A tryptophan on a short helix is the landmark of this site on a bacterial addiction module toxin of the RelE/StbE family. An arginine lies beside it, and beyond stretches a surface of phenylalanines and leucines edged with charged side chains.

Target sequence: MRVFKNSWFQRFAKKEGITDEVLLEAVTRAEQGLIDADLGGGVIKQRIAKQGKGKSSGYRSIIIFKKGDKAFFVFGFPKNQRQNISEEELAAFKKLAKEVFKLSDELIVAAIANGTWIEVSIDE

The starting design is a helical minibinder of 63 residues: MKELEEIFEESKNVSPEHRNKLVFLTEMAKVLALLHGEDSPEVRETLEKIRALRRQIAAEAEQ

Folding the sequences together gives this model.
Amino acid sequence: MRVFKNSWFQRFAKKEGITDEVLLEAVTRAEQGLIDADLGGGVIKQRIAKQGKGKSSGYRSIIIFKKGDKAFFVFGFPKNQRQNISEEELAAFKKLAKEVFKLSDELIVAAIANGTWIEVSIDE
Amino acid sequence: MKELEEIFEESKNVSPEHRNKLVFLTEMAKVLALLHGEDSPEVRETLEKIRALRRQIAAEAEQ
């Protein structure tokens, strides 16, 4: 399973102190079928707990997810700021997922090279 | 797409609704550029939507 984040999510994670280890744990749970919300079209919502404070102080992430293949962190927000995304936002994420799934491995290499995506490495 | 990097920095100063739209359109433009090329009609259409949204935001800031 390969894990990525876009540049927006990288900046969000840096600001909030969310580590790559936490992102990998969230994807591991999703691969095991432990998904906070399956929104359809390859889009899932997954909780990211803030260390030491439990669920109420954590975050929500939006992930473009294909089991056994790839996961892309594309958006996130603190739980205390928003409860959910809108129907319009969900439709937009589903359109994005459709295009993301068209990318070949060669195009994903190009995306990493040009900074569109950052790979979250399991082995470093 | 250096224009998209500038849009990201500007988005920090807009409403959450406008910021989310800019983020979605920006990410879509990047993926479409990989699939179809930076000069493709798909990318141009998306960039036009981004520019129109930025003009709308600027106009609302005048009020």
């Amino acid at each position: 399973m390969r894990v990525f984040k876009n540049s927006w999510f990288q900046r969000f994670a840096k600001k909030e102190g969310i580590t790559d280890e936490v992102l990998l744990e969230a994807v591991t749970r999703a691969e095991q079928g432990l998904i906070d919300a399956d929104l359809g079209g390859g889009v899932i919502k997954q909780r990211i707990a803030k260390q030491g404070k439990g669920k109420s102080s954590g975050y929500r992430s939006i992930i473009i997810f294909k089991k056994g293949d790839k996961a892309f962190f594309v958006f996130g927000f603190p739980k205390n700021q928003r409860q959910n995304i809108s129907e319009e936002e969900l439709a937009a994420f589903k359109k994005l997922a459709k295009e993301v799934f068209k990318l070949s491995d060669e195009l994903i290499v190009a995306a990493i090279a040009n900074g569109t995506w950052i790979e979250v490495s399991i082995d470093e | 797409m250096k224009e998209l990097e500038e849009i990201f920095e500007e988005s920090k100063n807009v409403s959450p609704e406008h910021r989310n739209k800019l983020v979605f359109l920006t990410e879509m433009a990047k993926v479409l550029a990989l699939l179809h090329g930076e000069d493709s009609p798909e990318v141009r259409e998306t960039l036009e939507k981004i520019r129109a949204l930025r003009r709308q935001i600027a106009a609302e800031a005048e009020q």

All structures and binding effects described here are predicted by computation rather than measured at the bench. Each candidate carries mutations in the binder and is compared with its parent, the best design up to that point.

## Candidate 1

E27A removes a hydrogen bond to target Asn6, while L35W enlarges a leucine resting on target Glu99, Lys102 and Leu103. Computed binding goes down sharply. No reliable binding pose emerges, so the blame cannot be divided.

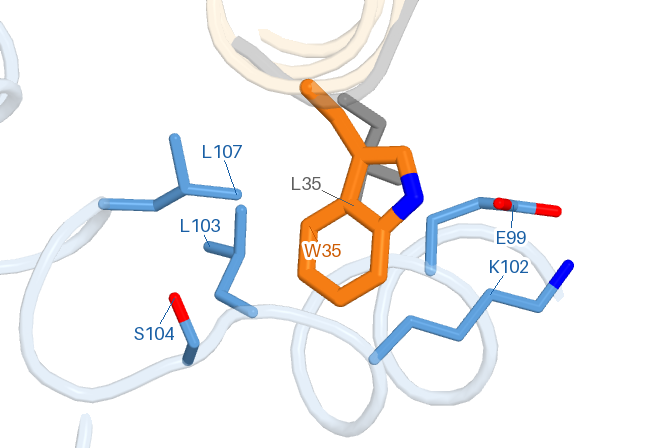
L35W, overlaid on the parent's pose near target Glu99, Lys102 and Leu103, with the old side chain gray, the new one orange and target residues blue. In every panel, a dashed line is a polar contact in that particular model; a bond that most other predictions lack is treated as absent in the text.

## Candidate 2

E27G and L35A shrink the same side chains, which meet target Asn6 and the Leu103 patch. This candidate greatly underperforms in silico, again without a dependable pose. Lost contacts and glycine's tendency to loosen helices may both contribute.

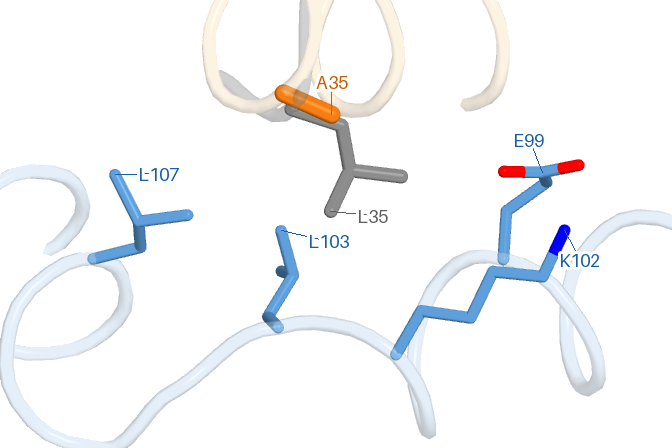
L35A with target Glu99, Lys102, Leu103 and Leu107.

## Candidate 3

F8Y adds a hydroxyl to a ring touching target Trp8 and Arg11, and F24I replaces a ring on target Ala92. Computed binding is essentially unchanged, so the parent stays. Ile24 additionally reaches target Glu89 and Phe93, but binder positions 5 and 8 lose hold of Arg11, perhaps cancelling the gain.

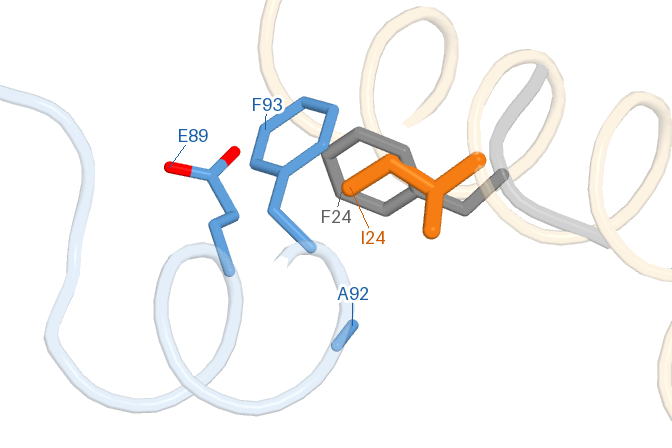
F24I with target Glu89, Ala92 and Phe93.

## Candidate 4

S11A and P41E change residues with no lasting target contact. The candidate matches its parent in silico and is set aside. Neither replacement engages the target, which probably explains the indifference.

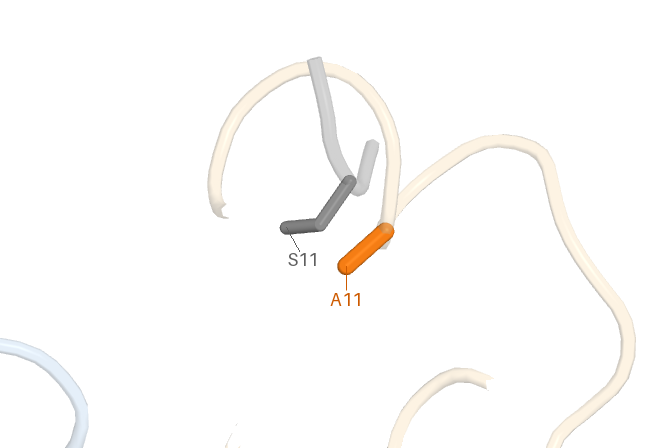
S11A, with no target residue near enough to draw.

## Candidate 5

N20M replaces an asparagine that touches target Phe75 and hydrogen-bonds to Glu89, while F24R replaces the ring on target Ala92. The pair is expected to enhance affinity, and this becomes the parent.

Met20 settles among target Ile62, Phe75, Arg82, Ile85, Glu89 and Phe93, and Arg24 forms a salt bridge with Glu89. Binder Ser11 and Arg19 also engage target Trp8. Flexible, nonpolar methionine plausibly suits this largely hydrophobic hollow better than a short amide, though the mutations share the credit.

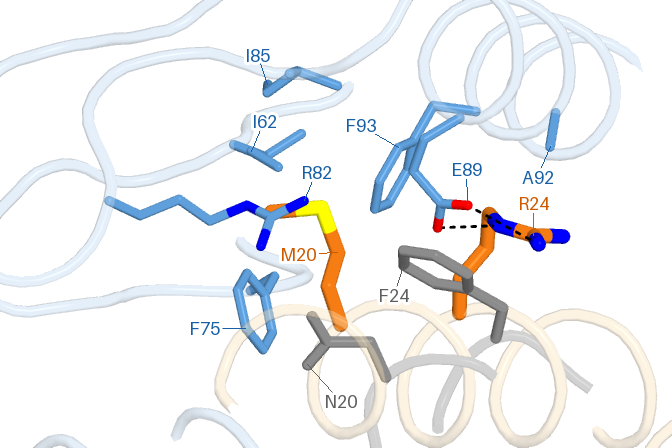
N20M and F24R with target Ile62, Phe75, Ile85, Glu89 and Phe93.

## Candidate 6

K12F replaces a lysine with no stable partner, R24S gives up the salt bridge to target Glu89, and E27T shortens the residue on target Asn6 and Leu96. Computed binding goes up, and all three are carried forward.

The binder's new Phe12 lies against the target's Trp8, Arg11, Phe12 and Lys15. Ser24 touches target Phe93, and Thr27 preserves the hydrogen bond to Asn6. Burying the new ring may outweigh the loss of an ion pair.

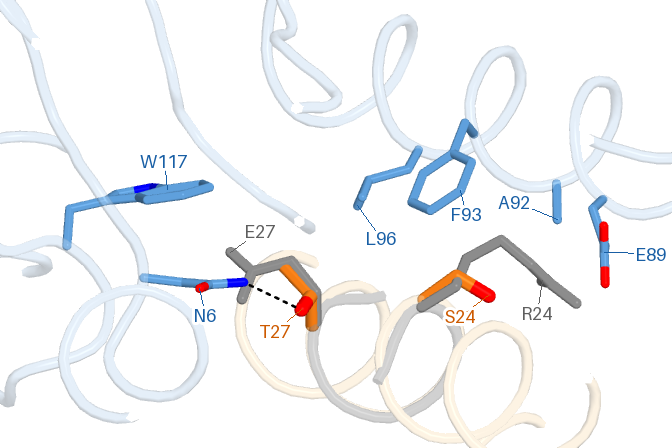
E27T and R24S with target Asn6, Glu89, Phe93 and Leu96.

## Candidate 7

E17N removes a negative charge near target Glu89, and L35Y replaces the leucine on target Glu99, Lys102 and Leu103. The candidate underperforms in silico. Asn17 hydrogen-bonds to target Arg82, while Tyr35 bonds to the backbone of Lys102 but leaves Glu99. New hydrogen bonds apparently need not compensate for altered packing.

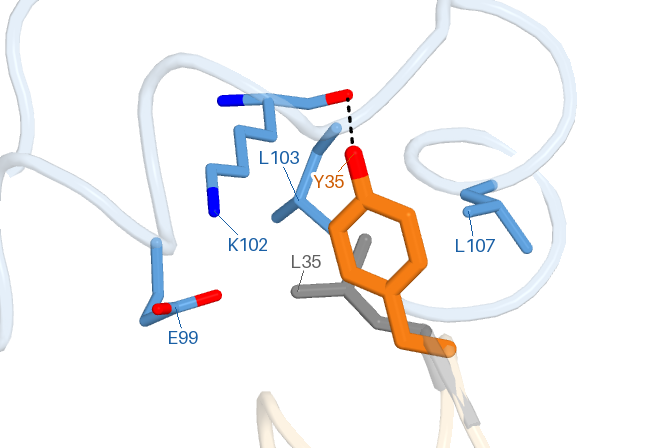
L35Y with target Glu99, Lys102, Leu103 and Leu107.

## Candidate 8

V23I enlarges a valine against target Trp8 and Phe75, while T27D puts a charge beside target Asn6 and Leu96. A large reduction in affinity is expected. Both positions keep their partners, but binder Phe12 loses target Phe12 and Lys15. The extra carbon may wedge the surfaces apart, or aspartate's short, charged side chain may be costly to bury.

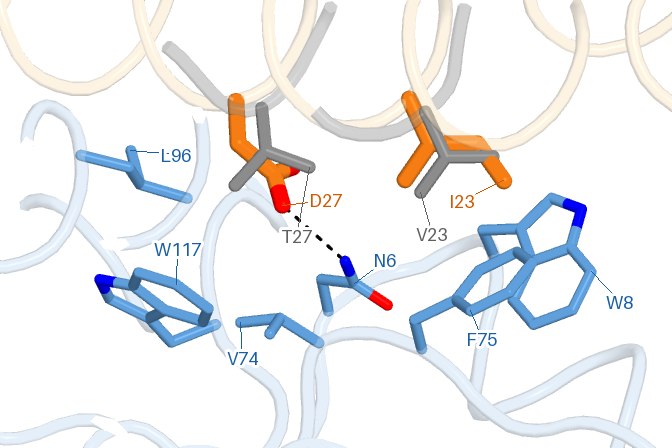
V23I and T27D with target Asn6, Trp8, Phe75 and Leu96.

## Candidate 9

E5K reverses the charge of a residue bonded to target Ser7 and Arg11, and S11A removes a hydroxyl that now hydrogen-bonds to target Trp8. Computed binding goes down. Lys5 finds no lasting partner, possibly repelled by Arg11, and Ala11 only grazes Trp8. S11A seemed harmless in candidate 4, but there it had no bond to lose.

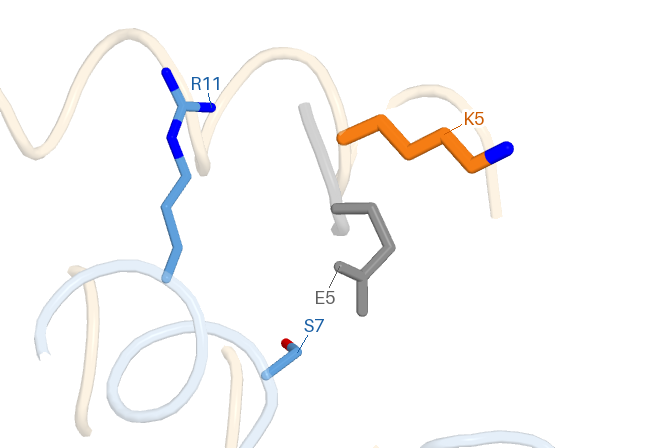
E5K with target Ser7 and Arg11.

## Candidate 10

K21N changes a lysine that brushes target Glu88, and L35W replaces the leucine on the target's Leu103 patch. In silico, the result falls far below the parent. The binder adopts another pose, with Asn21 bonded to target Thr116 and Trp35 over by target Phe75 and Phe77. Tryptophan may be too bulky for the original seat.

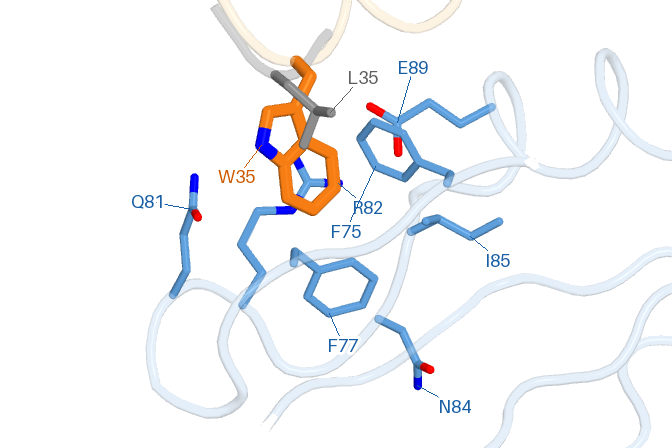
L35W near target Phe75, Phe77 and Ile85, with the parent overlaid on the new pose.

## Candidate 11

E5F removes the bonds to target Ser7 and Arg11, P16L replaces a proline with no regular contact, and M20R charges the residue among target Phe75, Ile85, Glu89 and Phe93. Together they are expected to reduce affinity.

Leu16 gains target Phe75, Phe77 and Gln81, but Phe5 sits idle. Arg20 pairs with Glu89 while abandoning Ile85 and Phe93, suggesting that this hollow prefers a nonpolar occupant.

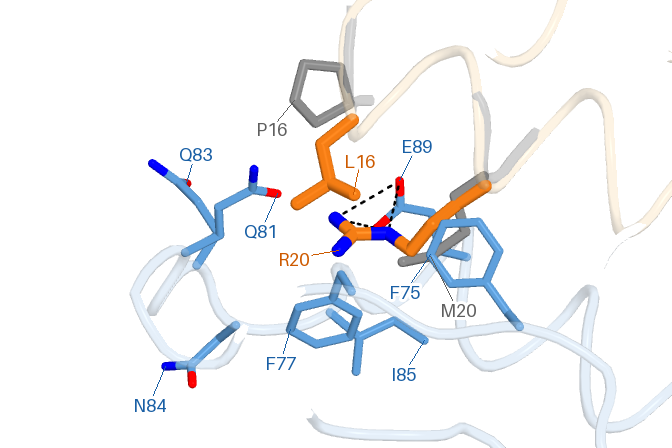
M20R and P16L with target Phe75, Phe77, Gln81, Ile85 and Glu89.

## Candidate 12

L34T shortens a leucine on target Leu103, Ala110, Ala111 and Thr116, and L35Y replaces its neighbour on Glu99, Lys102 and Leu103. Computed binding drops steeply. The binder docks differently, bringing Thr34 to target Glu89 and Tyr35 to target Phe75, Gln81 and Arg82. The leucine pair probably helps hold the original orientation.

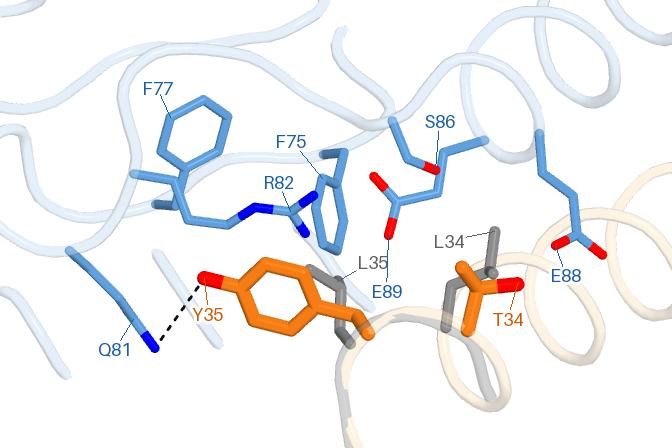
L35Y and L34T near target Phe75, Gln81, Arg82 and Glu89, with the parent overlaid on the new pose.

## Candidate 13

F12K removes the ring lying on target Trp8, Arg11, Phe12 and Lys15, and V23I enlarges the valine on target Trp8 and Phe75. This candidate underperforms by a wide margin in silico. Lys12 makes no lasting contact, Ile23 gains no partner, and binder Glu5 loses target Ser7. Lost aromatic packing is a likely cause, although V23I also featured in candidate 8's large decline.

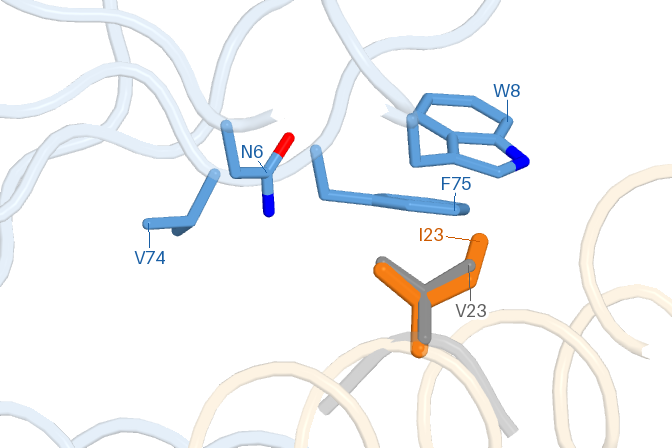
V23I with target Asn6, Trp8, Val74 and Phe75.

## Candidate 14

S11Y replaces the serine bonded to target Trp8, and R19F replaces an arginine lying along target Trp8 and Phe75. Predicted affinity is greatly reduced. Both new rings touch Trp8, but the serine's hydrogen bond disappears, binder Glu5 loses target Ser7, and binder Phe12 loses target Phe12 and Lys15. The added rings may crowd a region that is already full.

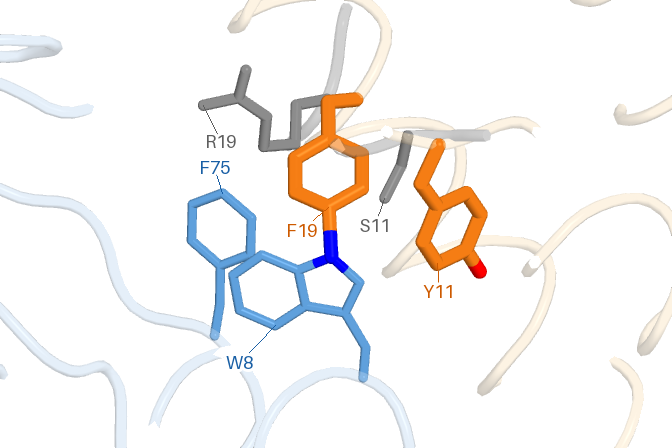
R19F and S11Y with target Trp8 and Phe75.

## Candidate 15

L34Y and L35F turn both leucines on the target's Leu103 patch into aromatics. Computed binding goes down markedly. Tyr34 hydrogen-bonds to the backbone of target Leu107 but leaves Leu103, as does binder Val31, while Phe35 retains only Leu103. Flat rings seem to fit here less well than branched aliphatic chains.

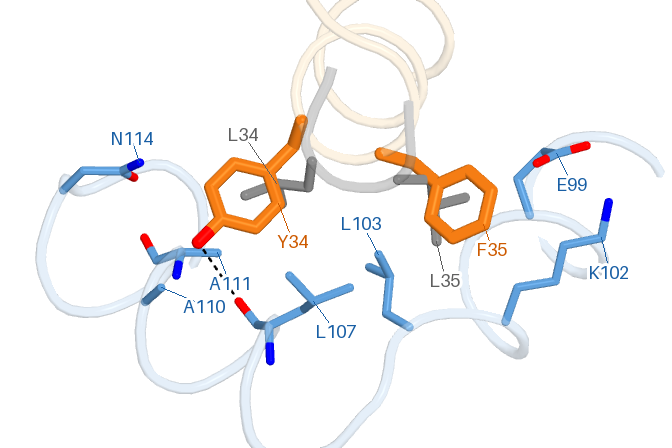
L34Y and L35F with target Glu99, Leu103, Leu107, Ala110 and Ala111.

## Candidate 16

F8Y modifies the ring now on target Ser7 and Trp8, and E62A changes a residue without a regular target partner. The candidate outperforms its parent in silico and takes its place. Tyr8 keeps the same neighbours and Ala62 gains none, so the contacts leave the improvement unexplained. F8Y brought no net gain in candidate 3, in different company.

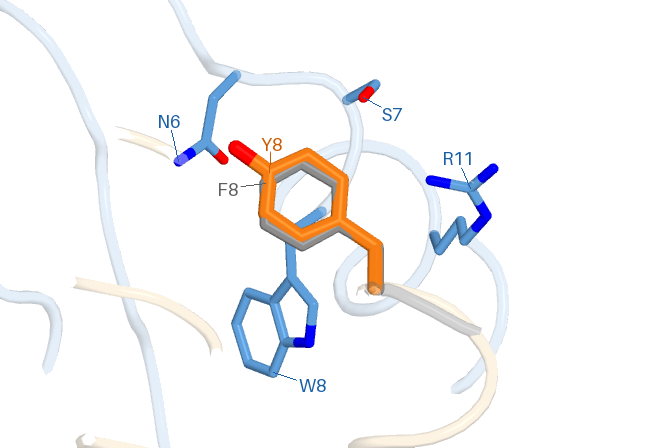
F8Y with target Asn6, Ser7, Trp8 and Arg11.

## Candidate 17

E9W removes a salt bridge to target Arg11, and L34T shortens the leucine on target Leu103, Ala110, Ala111 and Thr116. Computed binding holds about level, and the parent is retained.

Trp9 covers target Ser7, Trp8 and Arg11, while Thr34 touches Leu103, Leu107 and Ala111. Binder Glu5 loses its salt bridge too, so new packing may simply offset lost charge pairing.

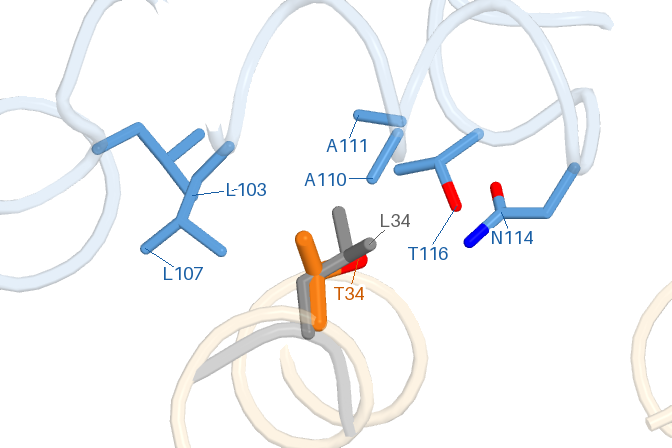
L34T with target Leu103, Leu107, Ala110, Ala111 and Thr116.

## What the target wants

Candidate 16 is the best design overall and far outperforms the start in silico. It carries F8Y, K12F, N20M, F24S, E27T and E62A.

Final sequence: MKELEEIYEESFNVSPEHRMKLVSLTTMAKVLALLHGEDSPEVRETLEKIRALRRQIAAEAAQ

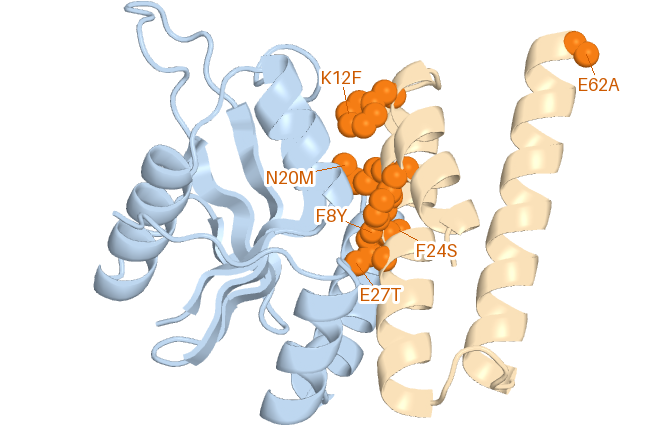
The final complex, with the target pale blue, the binder pale orange and side chains that differ from the start as orange spheres.

Because mutations were tested in groups, preferences at single positions are inferences. On the binder's first helix, the predictions favor aromatic rings at 8 and 12 against target Trp8, a small hydrogen-bonding residue at 11, and glutamate at 5 facing target Arg11.

On the second helix, they favor methionine at 20 between target Phe75 and Phe93, compact valine at 23, threonine at 27 bonded to target Asn6, and leucine at 35 on target Leu103. Binder positions 9, 24 and 34 appear more tolerant.

The predictions disfavor designs with aromatics at 35, extra bulk at 11, 19 or 23, or positive charge at 5, 12 or 20. An added hydrogen bond or salt bridge is a poor trade in these models when it costs well-fitted hydrophobic packing.